The target is a thioredoxin family protein from Plebeiobacterium.

Target sequence: MQTVTTHHEFEEKTNNNQGVIFYFSHDECSVCKVLLPKINEMVEEHFPYMQLCYCNIKLSPELAAQNRIFAVPSILVYFEEKPYFQFSRNLSISELKNAITRPYQMIFG

Starting nanobody, numbered sequentially along the chain: QVQLQESGGGLVQPGGSLRLSCAASGSISSLLSVGWYRQPPGKQREWVATIFRTGKTNYADSVKGRFAISRDNAKNTVYLQMNDLKPEDTAVYYCNAKHRKDESWGQGTQVTVSS

Structure prediction before any mutation:
């Protein structure tokens, strides 16, 4: 899983991947530590062509603010260079999966 | 990981053309993407172009309309056709391949655009 720190790295990921999931967290978030492996497992099983990226909001506060990320955990989903979904704190794995399934199938087949 | 080898760099006059090749040690048809990056002298490496497994292409604004990325799955090779070259295109050009979570980089090929 790749880490994104700078705006340049963020733009590079959105430009170089047709599907990207950004997971916003920090190392003091115990909920985030429990959720991340579950999200990763779901993505690997159902969406193998999506890239999952980690953003530490304490190291990248400007990147978080630019994307209107004000709480952790948060997820920002990009398809084809555009923001598609944003989820925050009360994140459901099945809700995330349901939101991604159709656009994923349309792009990857 | 797939191994990548770039070729086709050289010295060219402004307005000229070059075609870079990125040969892969294995099948490129299963890769998520293959792309080109460049590192201008004294600057950070920057993204240039990407071709995705689906065939879709994407370009940095600075090269759009002048560069074209393509691939030949039978030869396991990705190409970057560079037209209307400018002095600011001078850089070491690197090939990059992505497969799921893994990334591979080539060694680079020098492109110099000079009068």
């Amino acid at each position: 899983m790749q880490t994104v720190t700078t705006h340049h790295e963020f733009e590079e990921k959105t430009n170089n991947n047709q599907g990207v999931i950004f997971y916003f967290s920090h190392d003091e978030c115990s909920v985030c530590k429990v959720l991340l492996p579950k999200i990763n497992e779901m993505v690997e099983e159902h969406f193998p062509y999506m890239q999952l990226c980690y953003c530490n909001i304490k190291l990248s506060p400007e990147l978080a603010a630019q994307n209107r990320i004000f709480a952790v955990p948060s997820i920002l989903v990009y398809f084809e260079e555009k923001p598609y979904f944003q989820f925050s704190r009360n994140l459901s794995i099945s809700e995330l999966k349901n939101a991604i399934t159709r656009p994923y199938q349309m792009i990857f087949g | 990981q797939v191994q990548l080898q770039e070729s086709g760099g050289g010295l060219v006059q402004p307005g000229g053309s070059l075609r870079l090749s990125c040969a892969a040690s294995g099948s490129i048809s299963s890769l998520l993407s293959v792309g080109w990056y460049r590192q201008p002298p004294g600057k950070q490496r920057e993204w240039v172009a990407t071709i995705f497994r689906t065939g879709k292409t994407n370009y940095a604004d600075s090269v759009k309309g002048r560069f074209a990325i393509s691939r030949d799955n039978a030869k396991n090779t990705v190409y970057l056709q560079m037209n209307d070259l400018k002095p600011e295109d001078t850089a070491v050009y690197y090939c990059n391949a992505k497969h799921r979570k893994d990334e591979s980089w080539g060694q680079g090929t020098q492109v110099t655009v000079s009068s």

All structures and binding changes described here came from computational prediction, and none was measured in the lab.

## Trial 1: L32I and F52Y

Pairing L32I in CDR1 with F52Y in CDR2 was predicted to leave binding about the same. I32 still packed on the target's Y49 and also reached Q51. Y52 kept phenylalanine's contacts with target residues N16, N17 and Q18, adding a hydrogen bond to the N15 backbone. The extra contacts brought no net benefit, so the starting design remained the incumbent.

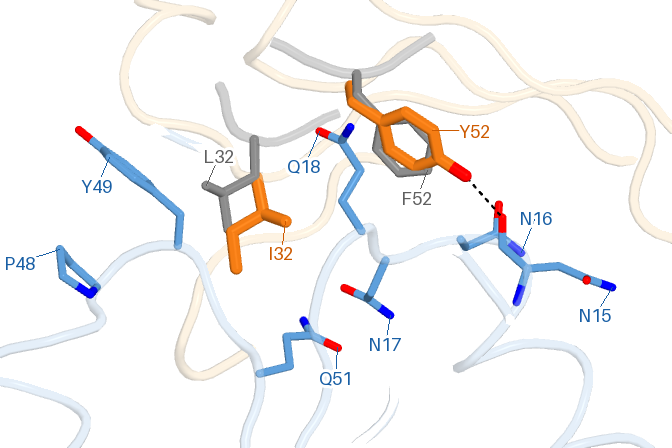
F52Y and L32I near the target's N15 to Q18 and Y49, with old side chains gray, new ones orange and target residues blue. In every panel, a dashed line is a polar contact in that particular model; the description keeps to bonds found in a majority of the models.

## Trial 2: T50L and H99R

With T50L in CDR2 and H99R in CDR3, the nanobody was expected to be a stronger binder. Position 50 traded a hydrogen bond to the target's N16 for nonpolar packing against it. H99 had made no steady contact, whereas R99 hydrogen-bonded through its backbone to the target's Q51. Either mutation could have supplied the gain, and both were carried forward.

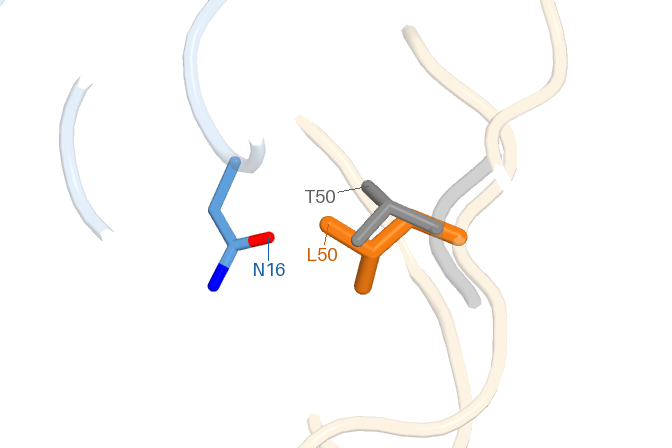
T50L beside the target's N16.

## Trial 3: T54N

T54N, in CDR2, was predicted to strengthen binding and joined the incumbent. Threonine had both packed on and hydrogen-bonded to the target's Q18, while asparagine kept only the hydrogen bond. In CDR3, R100 shifted from the target's E44 and Q51 toward Y49. Two amides make natural hydrogen-bonding partners, but the contacts did not clearly explain the gain.

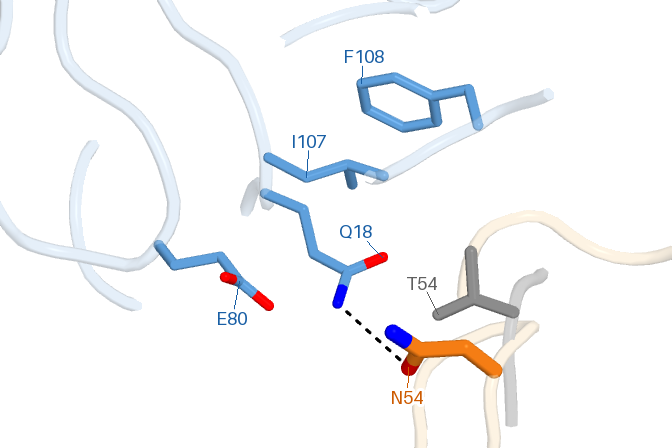
T54N with the target's Q18, E80 and F108.

## Trial 4: L32A, R100G and K101N

A design combining L32A in CDR1 with R100G and K101N in CDR3 was expected to be a stronger binder. The smaller A32 still touched the target's Y49. R100 had packed on target residues P48 and Y49, whereas G100 formed a backbone-to-backbone hydrogen bond with P48 and another from its backbone to Q51. Position 101 exchanged a salt bridge with the target's E44 for a hydrogen bond to the target's L52 backbone.

Shedding long side chains may have let CDR3 lie closer to the target's main chain, though no single mutation could be credited. All three were kept.

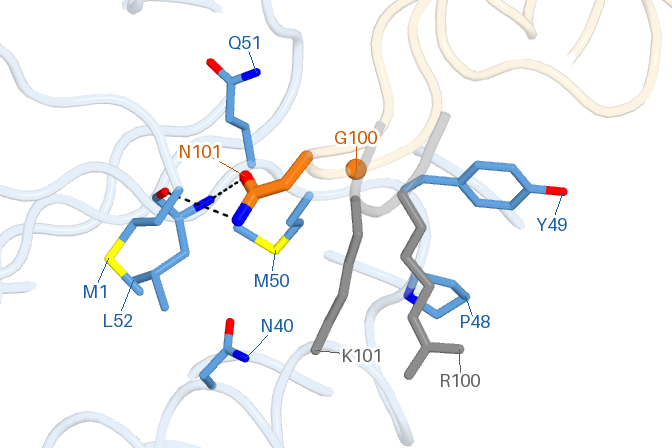
R100G and K101N near the target's P48 to L52, with the old binder laid onto the new pose.

## Trial 5: L50Q and F52N

Together, the CDR2 mutations L50Q and F52N were predicted to weaken binding greatly. Q50 hardly reached the target's N16, and N52 contacted only Q18 of the three target residues that the ring had covered. The binder's N58 also lost its hydrogen bonds to the target's N15 and E81. Although this patch is rich in amides, it seemed to prefer nonpolar cover to more amides. The incumbent stayed.

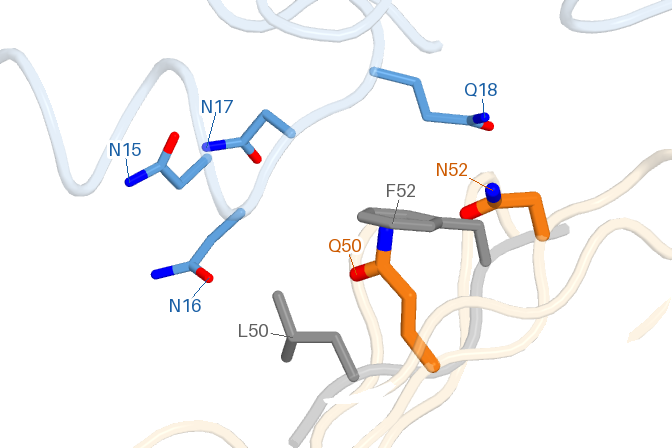
F52N and L50Q facing the target's N15 to Q18.

## Trial 6: F52R

F52R alone made for a much weaker expected binder and was dropped. Phenylalanine had lain across the target's N16, N17 and Q18, but with arginine the complex could not be modelled reliably, leaving no new contacts to interpret. A flexible, charged chain was probably a poor substitute for a flat ring.

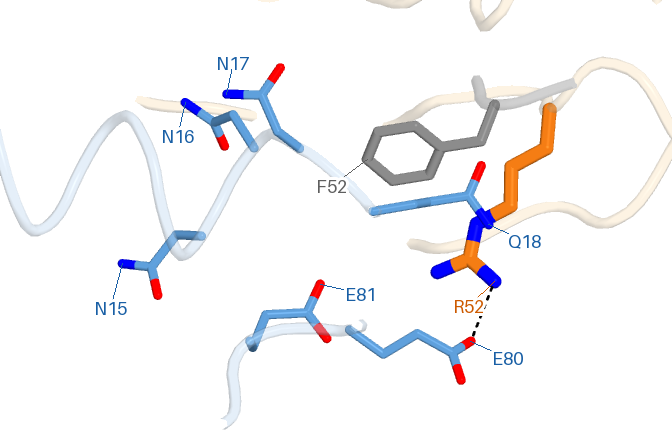
F52R with the target's N15 to Q18, E80 and E81.

## Trial 7: R99K

Predicted binding was essentially unchanged by R99K in CDR3. Lysine packed on the target's Y49 as arginine had, suggesting that the guanidinium group was dispensable. The incumbent kept R99.

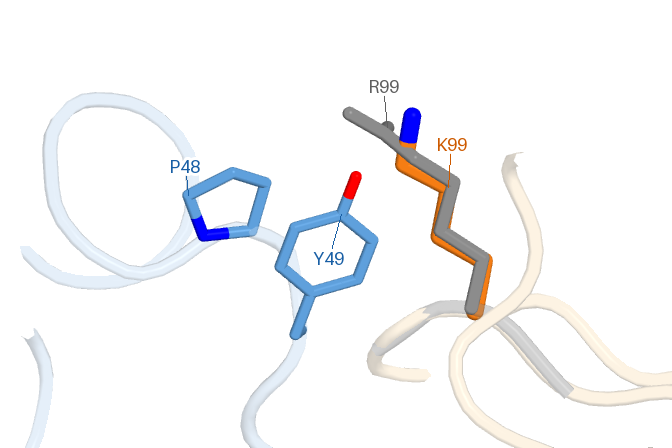
R99K next to the target's P48 and Y49.

## Trial 8: S33R and R99L

S33R in CDR1, combined with R99L, was predicted to weaken binding. Serine had only grazed the target's N16, while R33 packed on it and hydrogen-bonded to its backbone. L99 maintained the contact with the target's Y49, but the binder's G100 lost its bond to Q51. That disturbance may have outweighed the new contacts. The responsible mutation was unclear, and neither was kept.

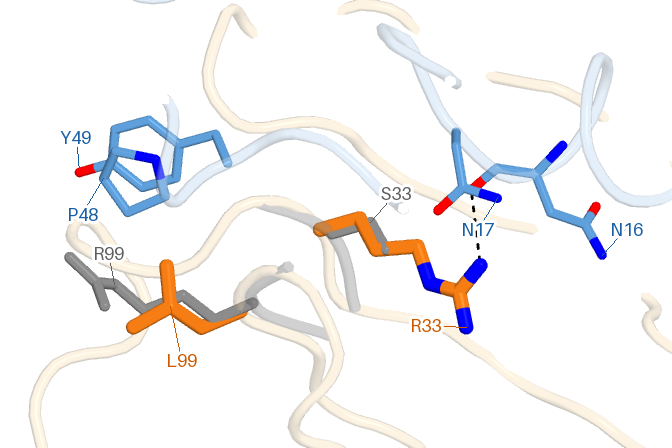
R99L and S33R near the target's N16, N17, P48 and Y49.

## Trial 9: L50I

The L50I variant was expected to bind about as well as the incumbent, which stayed in place. Isoleucine packed on the target's N16 just as leucine had. New hydrogen bonds from the binder's K98 and E103 made no evident difference, and the site appeared to accept either hydrophobic shape.

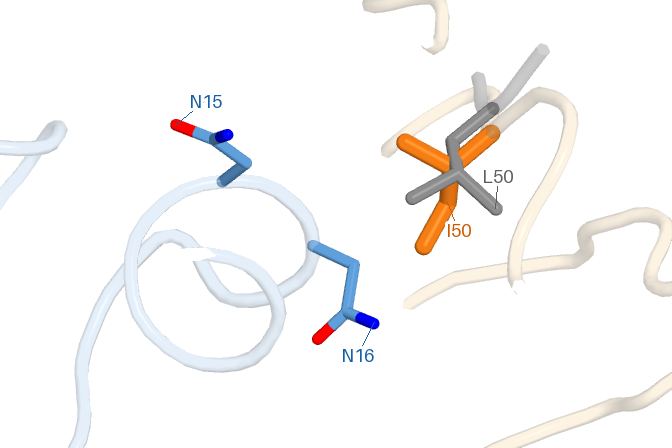
L50I beside the target's N15 and N16.

## Trial 10: R53V

Weaker binding was predicted for R53V in CDR2. Arginine had packed on the target's Y49 and hydrogen-bonded to both Y49 and the F108 backbone. Valine only packed on F108. It likely lacked the reach and the donor groups to bridge these two parts of the target, and R53 was retained.

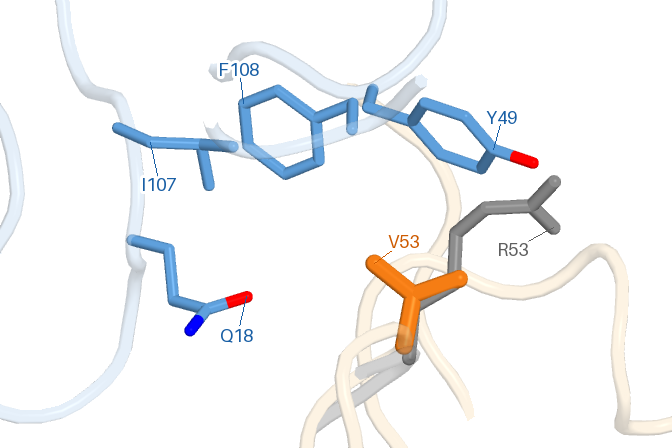
R53V with the target's Q18, Y49 and F108.

## Trial 11: R99F

R99F was predicted to have little effect on binding. The ring preserved the packing on the target's Y49 and extended it to P48. Positive charge therefore seemed unnecessary at position 99, but the broader contact did not displace the incumbent.

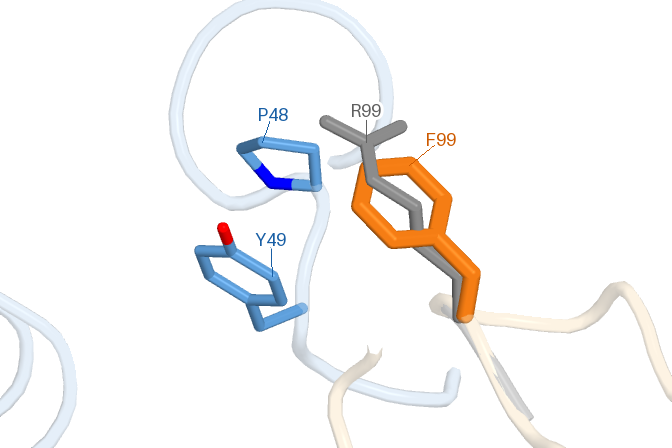
R99F against the target's P48 and Y49.

## Trial 12: L50V and F52L

Carrying both L50V and F52L, the nanobody was expected to be a weaker binder. V50 still packed on the target's N16, while leucine at position 52 touched N16 and Q18 but missed N17. Nearby, the binder's R53 lost its bond to the target's F108 backbone, and K56 lost its salt bridge with E80. Reduced coverage without the ring was a plausible cause, though this pair alone could not establish it. The incumbent stayed.

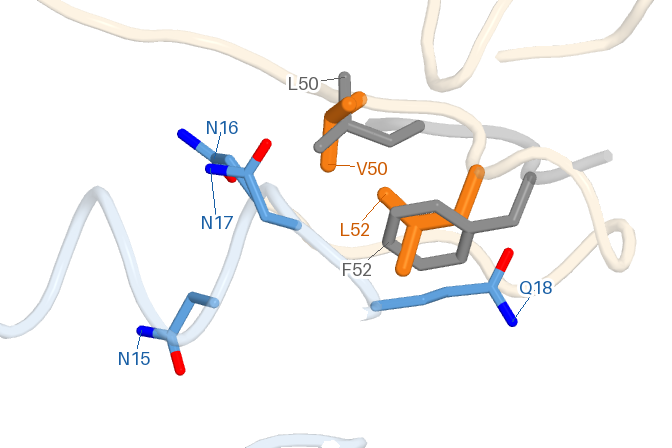
F52L and L50V facing the target's N15 to Q18.

## Trial 13: N101P

N101P was predicted to weaken binding and was discarded. Asparagine had hydrogen-bonded to the backbone of the target's L52, whereas proline merely brushed P48, M50 and Q51. The neighboring G100 also lost its backbone bond with the target's P48. Proline cannot donate a hydrogen bond and restricts the main chain, which could account for both losses.

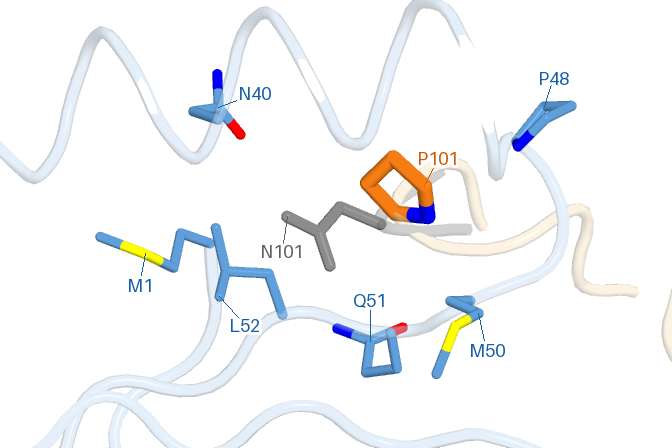
N101P near the target's P48, M50, Q51 and L52.

## Trial 14: R99G

With R99G, the design was expected to be a weaker binder than the incumbent. Glycine gave up the packing on the target's Y49, and the binder's G100 lost its bonds to both P48 and Q51. Since lysine and phenylalanine had been tolerated, a substantial side chain at position 99 probably helped seat the loop. R99 stayed.

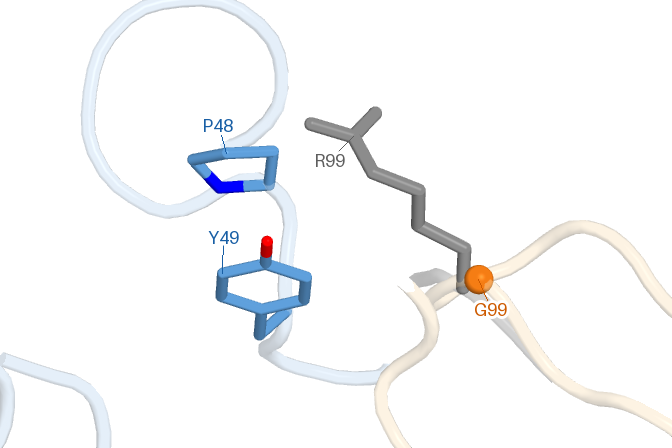
R99G next to the target's P48 and Y49.

## Trial 15: G100D

A large drop in binding was predicted for G100D. Aspartate kept the backbone bond to the target's Q51, but packed on P48 in place of the backbone-to-backbone bond. The binder's R99 also came away from the target's Y49, and E103 from Q2. A charged side chain may have been hard to accommodate so close to the target, and the incumbent kept glycine.

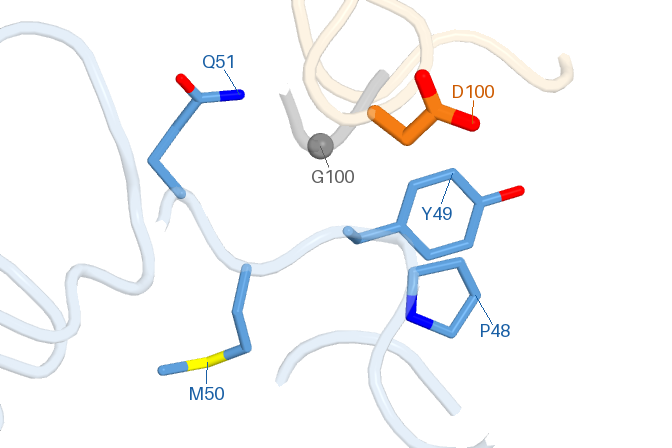
G100D with the target's P48 to Q51.

## Trial 16: A32Y and G100R

Introducing A32Y and G100R together was predicted to weaken binding sharply. Where alanine had touched only the target's Y49, tyrosine also reached N17, Q18, Q51 and F108. R100 packed on the target's E44 and P48 and hydrogen-bonded to the P48 backbone, but glycine's backbone-to-backbone link was gone. So were the contacts of the binder's R99, N101 and E103 with Y49, L52 and Q2, respectively. The added bulk may have unseated CDR3, and neither mutation was kept.

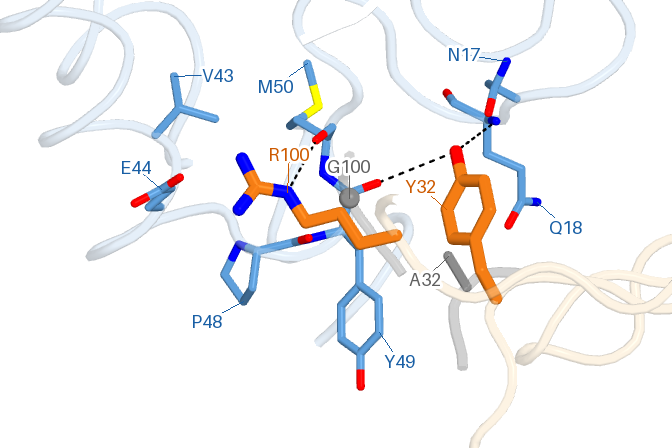
G100R and A32Y with the target's N17, Q18, E44, P48 and Y49.

## Trial 17: L50V

On its own, L50V was predicted to strengthen binding, and it became the incumbent. Valine packed on the target's N16 as leucine had. In CDR3, K98 gained a hydrogen bond to the target's N16, R99 gained one to Y49, and E103 formed a salt bridge with K13. The smaller side chain may have let the surfaces settle together. This result also pointed to F52L as the likely liability in trial 12.

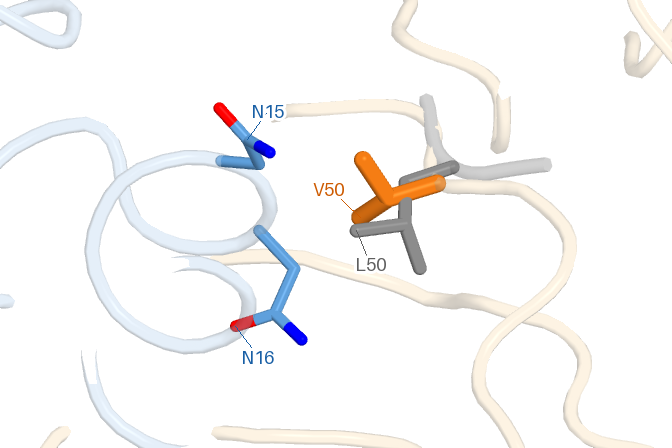
L50V beside the target's N15 and N16.

## What this target wants

The best design carried L32A, T50V, T54N, H99R, R100G and K101N. It had a confidently modelled interface and was expected to be a far stronger binder than the starting nanobody.

Final sequence: QVQLQESGGGLVQPGGSLRLSCAASGSISSLASVGWYRQPPGKQREWVAVIFRNGKTNYADSVKGRFAISRDNAKNTVYLQMNDLKPEDTAVYYCNAKRGNDESWGQGTQVTVSS

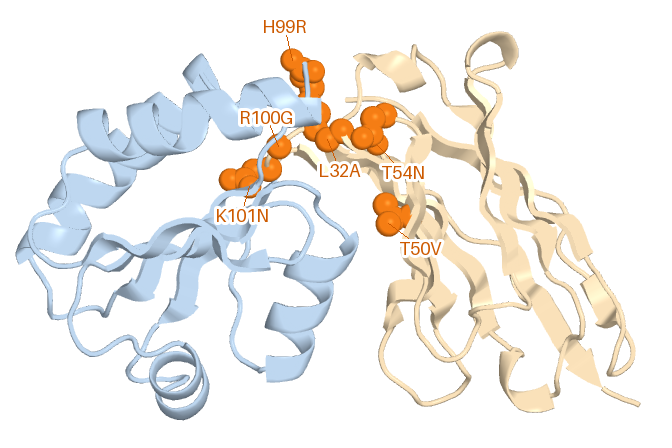
The final complex, with the target pale blue, the binder pale orange and side chains that differ from the start shown as orange spheres.

Over the target's N15 to Q18, the predictions favor nonpolar cover: an aromatic ring at binder position 52 and a compact hydrophobic residue, best valine, at 50, alongside the framework's W47. Polar contacts surround that cover. They favor asparagine at 54 for the target's Q18 and arginine at 53 for Y49, while the binder's K56 and N58, never varied, meet E80 and E81.

Along the target's P48 to L52, the predictions favor close backbone contact. That means glycine at binder position 100, asparagine at 101, and a sizeable side chain at 99 to pack on Y49, where arginine, lysine and phenylalanine all served. Alanine is enough at 32.

They disfavor losing the ring at 52, valine at 53, glycine at 99, charged side chains in place of G100 and proline at 101. Extra contacts were a poor guide, especially when they came at the expense of the hydrogen bonds made by G100.